Engineer: The target is an RWD domain-containing protein from Treponema parvum, possibly just one domain of it: MEILELRQIKRTQEELYYRRKFSAEAAVSVPNSTLELPILFTIETGPLGNKEVEITFLKAPDYPLIPIKNALSQMILTMDSEGKLP

The starting binder is a 121-residue nanobody: QVQLVESGGGLVQAGGSLRLSCAASGFTSPISIARWYRQAPGKEREWVAAIEIGDGNTYYADSVKGRFTISRDNAKNTVYLQMNSLKPEDTAVYYCNVEQSISWFTSNNYWGQGTQVTVSA

Folding the sequences together gives this model.
Amino acid sequence: MEILELRQIKRTQEELYYRRKFSAEAAVSVPNSTLELPILFTIETGPLGNKEVEITFLKAPDYPLIPIKNALSQMILTMDSEGKLP
Amino acid sequence: QVQLVESGGGLVQAGGSLRLSCAASGFTSPISIARWYRQAPGKEREWVAAIEIGDGNTYYADSVKGRFTISRDNAKNTVYLQMNSLKPEDTAVYYCNVEQSISWFTSNNYWGQGTQVTVSA
Repeated sequence: MEILELRQIKRTQEELYYRRKFSAEAAVSVPNSTLELPILFTIETGPLGNKEVEITFLKAPDYPLIPIKNALSQMILTMDSEGKLP
Repeated sequence: QVQLVESGGGLVQAGGSLRLSCAASGFTSPISIARWYRQAPGKEREWVAAIEIGDGNTYYADSVKGRFTISRDNAKNTVYLQMNSLKPEDTAVYYCNVEQSISWFTSNNYWGQGTQVTVSA
């Protein structure tokens, strides 16, 4: 399983500086297919400056949730550190 | 002990309306998102709508946008799908799906058994 890309990333909530919410379309390669998953994700900055990512699937993926959430979280945090999120 | 009980399906004429209910019980942690799916005979299961339980934000497939409304009653732990202007192509078994958040990275998915909706011409 591999996260291919996140497309059409948009900010969807504006009121809190420590919590940023986004929508996106995730392209995910799994054995024998590619999943197109509309997702919501939230990046929350904790009191120690640590960032945590919560991912919600608008459509439940046909793949185990823990591995796919972990892989998406890693990609999201990397993109955030590189200034690639809106 | 986790249960999703769907109700409200039936036979209706084209142009009519139905309201589906999904009552959730036995959950020890909050539900984060609820979804409706449908599956017509010989077709793949199709996502219809989703609602974030906390914020109340709603999302729809293009095929139902403007005709269907997803809503929730958090006091009753129940999710609804109001279906208006029904068409024969809406005929399907409708399934409730909920995601229970356990932690930031961990969640469980649950499915109901489905309720039949039949729309006659």

Where is the site?

Analyst: It spans the target's strands around Lys21, Leu40 and residues 52 to 57, the loop from Leu58 to Pro61, and the helical stretch from Leu65 to Ser73. Numbering is sequential along each chain, without an antibody scheme. Every structure and outcome here is a model's prediction, unverified by measurement.

Engineer: The first mutant pairs Y59F in CDR2 with W104R in CDR3. What happens?

Analyst: The start has no reliable pose, so neither old residue has known contacts. By the model, the mutant is more likely to bind, and it becomes the baseline. Phe59 rests against the target's Leu40 and Leu58, while Arg104 lies against target Glu52 and Val53, forming a salt bridge with the glutamate. Both pairings make chemical sense, but neither mutation can be credited alone.

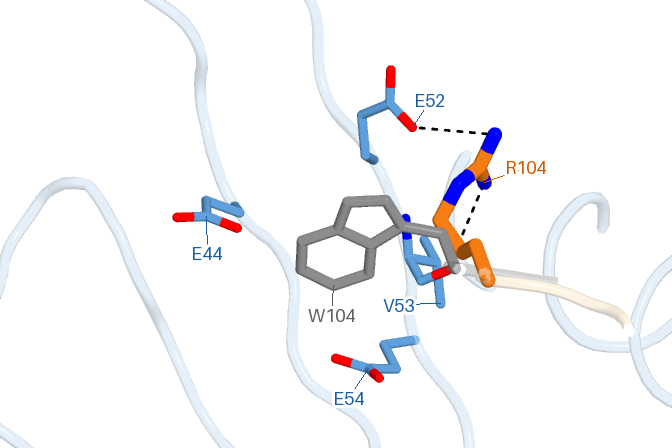
W104R near target Glu44, Glu52, Val53 and Glu54, with the old side chain gray, the new one orange and target residues blue. These views use one predicted model apiece and draw its polar contacts as dashes; only those that persist from model to model count as bonds in the text.

Engineer: What about R35Q in CDR1?

Analyst: Arg35 hydrogen-bonds to the target backbone at Phe57 and Leu58 and lies against Lys59 and Ala60. With glutamine, predicted binding is much less likely, and no dependable pose remains. The shorter, neutral side chain probably cannot reproduce arginine's bonds to backbone carbonyls.

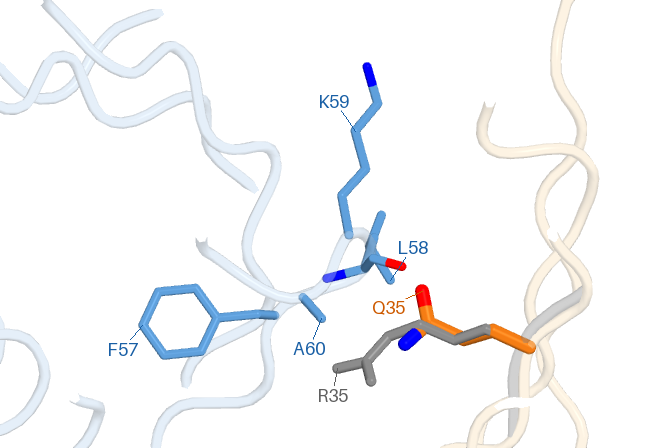
R35Q overlaid on the baseline pose, beside target residues Phe57 to Ala60.

Engineer: And R35Y with R104N, replacing the arginines that meet that backbone and target Glu52?

Analyst: The model finds this mutant far less likely to bind and cannot place it with confidence. Losing either the backbone bonds or the salt bridge could contribute.

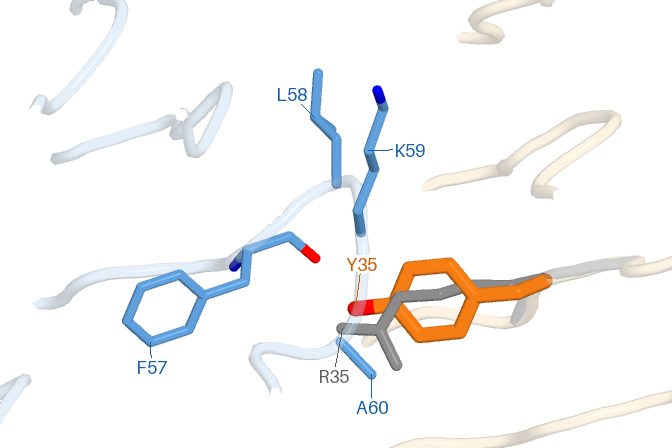
R35Y overlaid on the baseline pose, beside target residues Phe57 to Ala60.

Engineer: R35S puts a small polar residue at the same backbone contact. How does it fare?

Analyst: It is less likely to bind, by the model, though the drop is smaller than with glutamine. Again the pose is uncertain. The position seems to need arginine's reach and hydrogen-bond donors, so Arg35 stays.

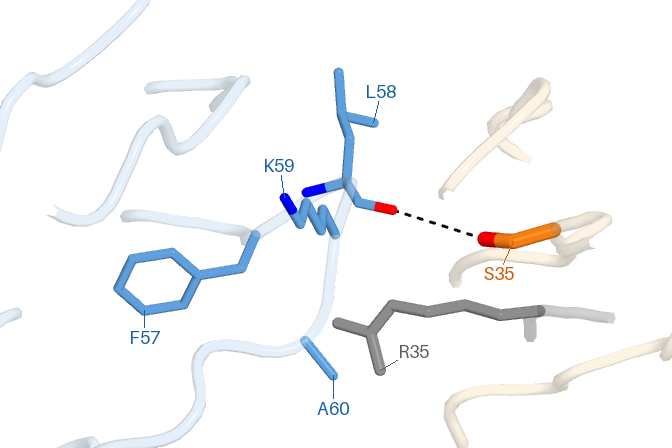
R35S beside target Phe57, Leu58, Lys59 and Ala60.

Engineer: Thr106 in CDR3 only grazes the target's Ile66. What does T106D do?

Analyst: It makes binding more likely in the model and is carried forward. Asp106 sits more fully against Ile66, while Arg104 loses its contact with target Val53. Aspartate is an odd partner for a hydrophobic residue, so the contacts offer little explanation.

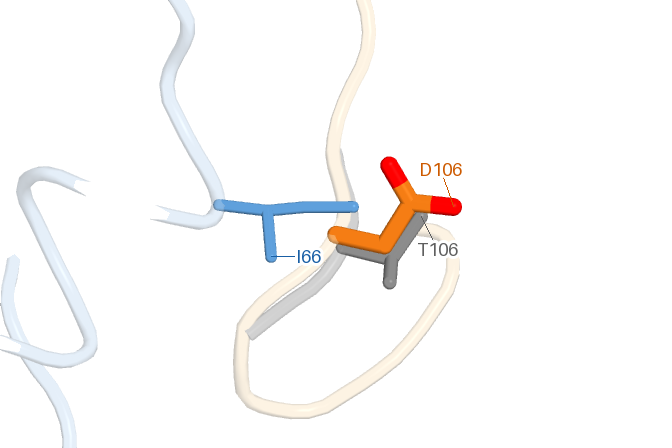
T106D beside target Ile66.

Engineer: Next is D106H with N109W. Asp106 touches target Ile66, and Asn109, also in CDR3, brushes Ala60 and Leu65.

Analyst: Together they are predicted to be much less likely to bind, so the baseline stands. His106 still meets Ile66, and Trp109 covers Ala60, Pro61 and Leu65. However, the binder's Glu99 loses its salt bridge to target Lys69, Arg35 leaves Lys59, and Phe105 leaves Ser73. The added bulk may displace these neighbors.

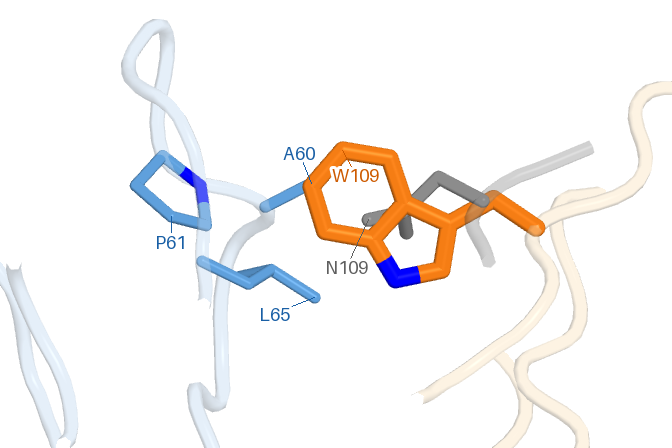
N109W beside target Ala60, Pro61 and Leu65.

Engineer: Gln100 in CDR3 makes no consistent contact with the target. What about Q100E?

Analyst: The model rates it more likely to bind, making it the new baseline. Glu100 has no lasting contact either, but the binder's Ser107 gains a hydrogen bond to target Lys69, while framework Trp47 loses packing against Leu58. The effect is presumably indirect, perhaps through the shape or charge of CDR3.

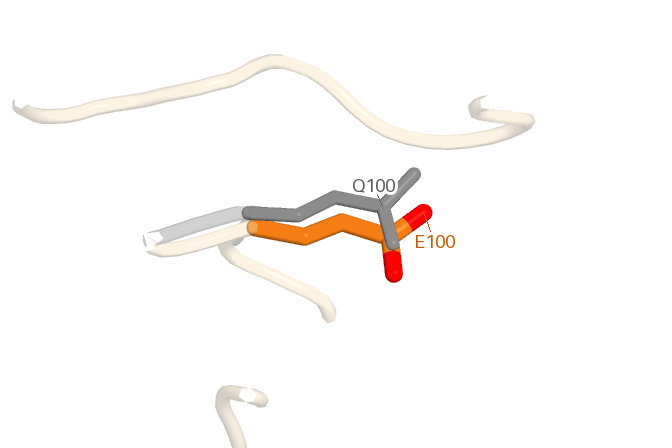
Q100E, with no target residue close enough to draw.

Engineer: Then S107K, at the serine that now bonds to target Lys69?

Analyst: Binding becomes far less likely in the prediction, with no trustworthy pose. A long, positive side chain beside Lys69 probably repels it and forfeits the hydrogen bond.

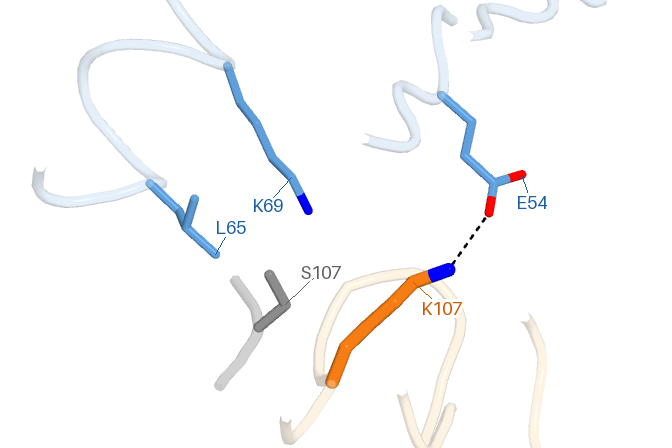
S107K near target Glu54, Leu65 and Lys69.

Engineer: How about N57S with S107L? Asn57 in CDR2 just reaches target Lys21, and Ser107 has its bond to Lys69.

Analyst: This mutant is much less likely to bind, by the model, and its placement is unresolved. Leucine's side chain cannot hydrogen-bond, which is a plausible cause, though N57S may share the responsibility.

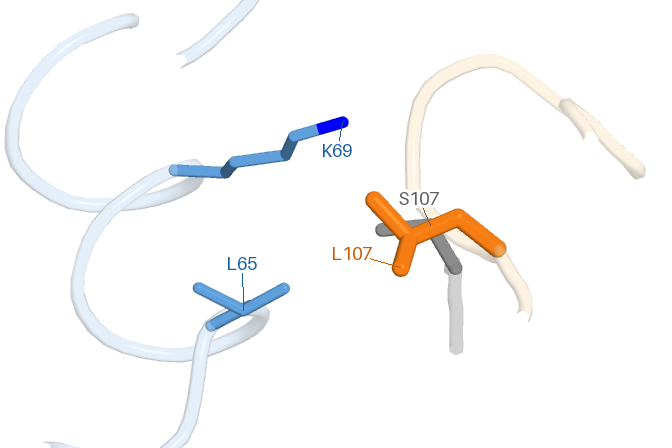
S107L near target Leu65 and Lys69.

Engineer: The binder has its own Glu52, in CDR2, which forms a salt bridge with target Lys21 and touches Leu40. What does E52Y do?

Analyst: It leaves the binder far less likely to bind in the model. Tyr52 lies against target Thr56 instead, and both earlier contacts are gone. That new packing apparently cannot replace the charge pair.

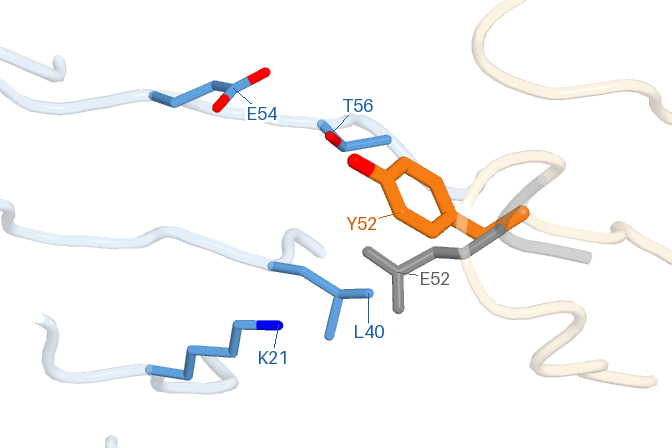
Binder E52Y near target Lys21, Leu40, Glu54 and Thr56.

Engineer: Consider F105W with S107N. Phe105 rests on the target helix at Lys69 and Ser73, and Ser107 bonds to Lys69.

Analyst: The prediction is that binding is much less likely. Asn107 keeps the hydrogen bond, but Trp105 meets Asn70 instead. The Glu99 bridge to Lys69 and the Asp106 contact with Ile66 disappear, although Arg104 gains a bond to the backbone of target Val53. The larger side chains may shift CDR3 on the helix, and keeping the bond at 107 is evidently not enough.

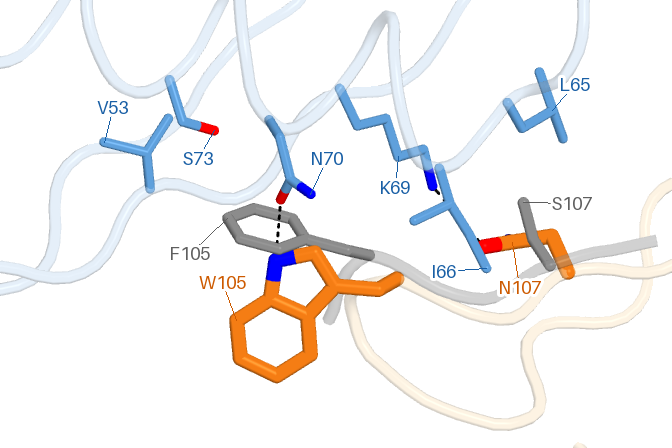
F105W and S107N near target Val53, Leu65, Ile66, Lys69, Asn70 and Ser73.

Engineer: What about N109M alone, where the asparagine skims target Ala60 and Leu65?

Analyst: By the model, it is about as likely to bind as the baseline, and Asn109 stays. Methionine packs against both residues, but extra contact here brings no evident benefit.

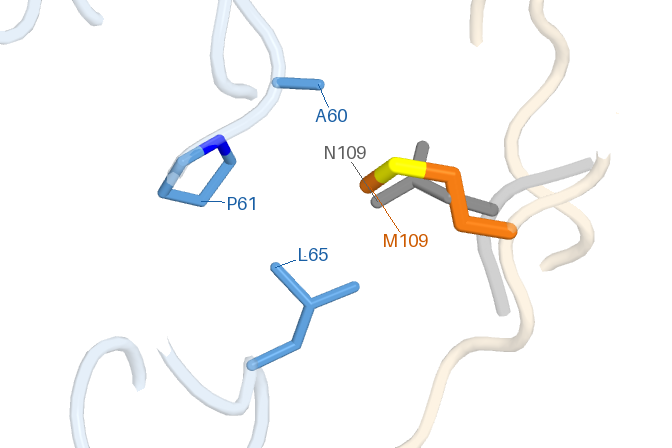
N109M beside target Ala60, Pro61 and Leu65.

Engineer: R35Q with F105Y changes the residues at the target's Phe57–Leu58 backbone and at Lys69 and Ser73. What results?

Analyst: The model makes it far less likely to bind and settles on no pose. R35Q does that by itself, so this says little about tyrosine at 105.

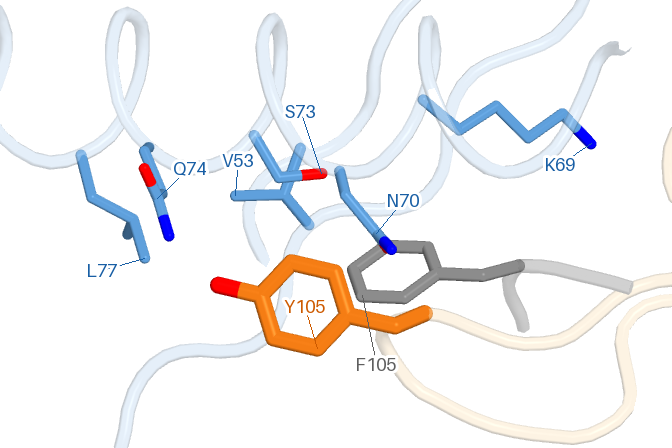
F105Y near target Val53, Lys69, Asn70, Ser73, Gln74 and Leu77.

Engineer: And I33Q with F105T? Ile33 in CDR1 lies against target Thr56 and Leu58, and Phe105 against the helix.

Analyst: Predicted binding is much less likely, with no reliable pose. Two hydrophobic residues become polar at once, probably weakening the packing, but their effects cannot be separated.

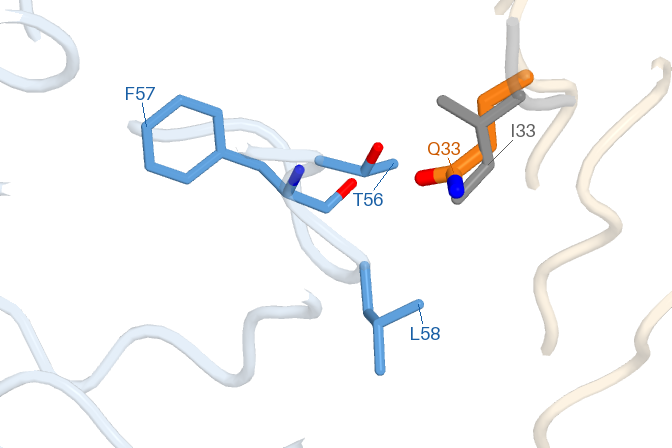
I33Q beside target Thr56, Phe57 and Leu58.

Engineer: What does E52R do to the binder glutamate that meets target Lys21 and Leu40?

Analyst: It is less likely to bind, by the model, though the loss is milder than with tyrosine. Arg52 also packs against Thr56, and the binder's Asp55 loses its own salt bridge to Lys21. Both replacements remove the acid, suggesting that Lys21 favors a negative partner here. The contacts do not explain why arginine costs less.

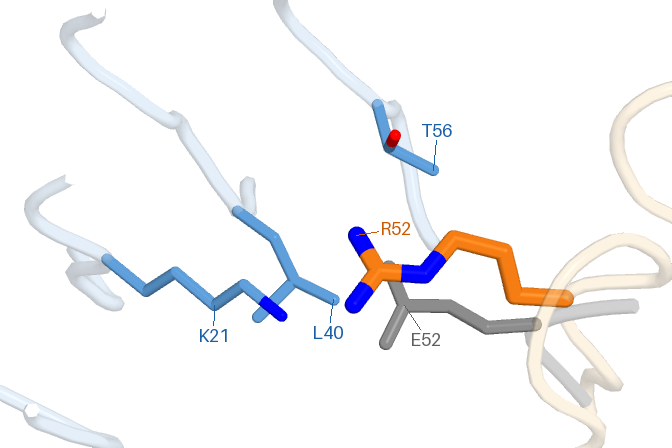
Binder E52R near target Lys21, Leu40 and Thr56.

Engineer: What about D55E with N108K? Asp55 in CDR2 pairs with target Lys21, and Asn108 in CDR3 lightly touches Leu65.

Analyst: The model considers this mutant more likely to bind, and both mutations are kept. Glu55 forms salt bridges with target Arg19 as well as Lys21, despite approaching the like-charged Glu14. Lys108 still only grazes Leu65. Glutamate's extra reach is a plausible reason, but no mutant isolates it.

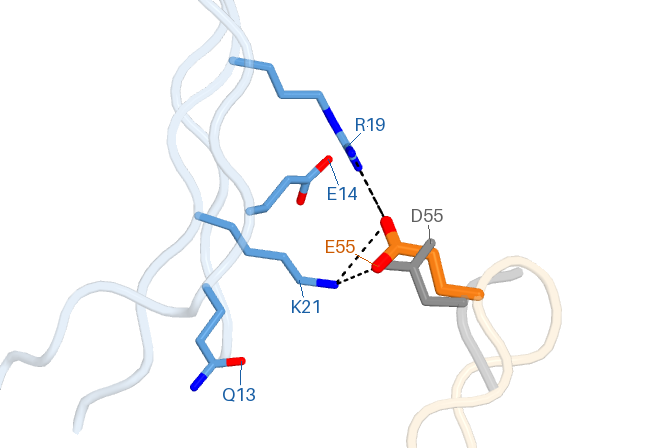
D55E near target Gln13, Glu14, Arg19 and Lys21.

Engineer: Which design is best overall?

Analyst: That one, carrying D55E, Y59F, Q100E, W104R, T106D and N108K. By the model, it is far more likely to bind than the start, and its interface is confidently predicted. Its sequence is: QVQLVESGGGLVQAGGSLRLSCAASGFTSPISIARWYRQAPGKEREWVAAIEIGEGNTFYADSVKGRFTISRDNAKNTVYLQMNSLKPEDTAVYYCNVEESISRFDSKNYWGQGTQVTVSA

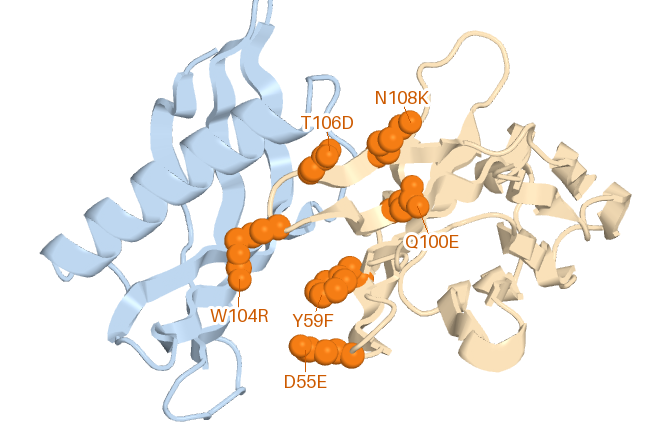
The final complex, with the target pale blue, the binder pale orange and side chains that differ from the start as orange spheres.

Engineer: What does this target want from a binder?

Analyst: The predictions favor arginine at binder position 35, bonding to the target backbone at Phe57 and Leu58, supported by backbone bonds from framework Tyr37 to Ala60 and Trp47 to Leu58. Hydrophobic Ile33, Trp47 and Phe59 gather around target Leu58. Acids at binder positions 52 and 55 suit the target's Lys21, with Glu55 also reaching Arg19, while Arg104 pairs with target Glu52.

On the helix, they favor Glu99 and a small, polar Ser107 meeting Lys69, Phe105 lying across Lys69, Asn70 and Ser73, and Asp106 against Ile66. Glutamate at 100 appears to help indirectly. The predictions argue against replacing Arg35, removing the acid at 52 or putting lysine at 107. Bulkier residues at 105 to 107 also look risky, although that evidence comes mostly from paired mutations.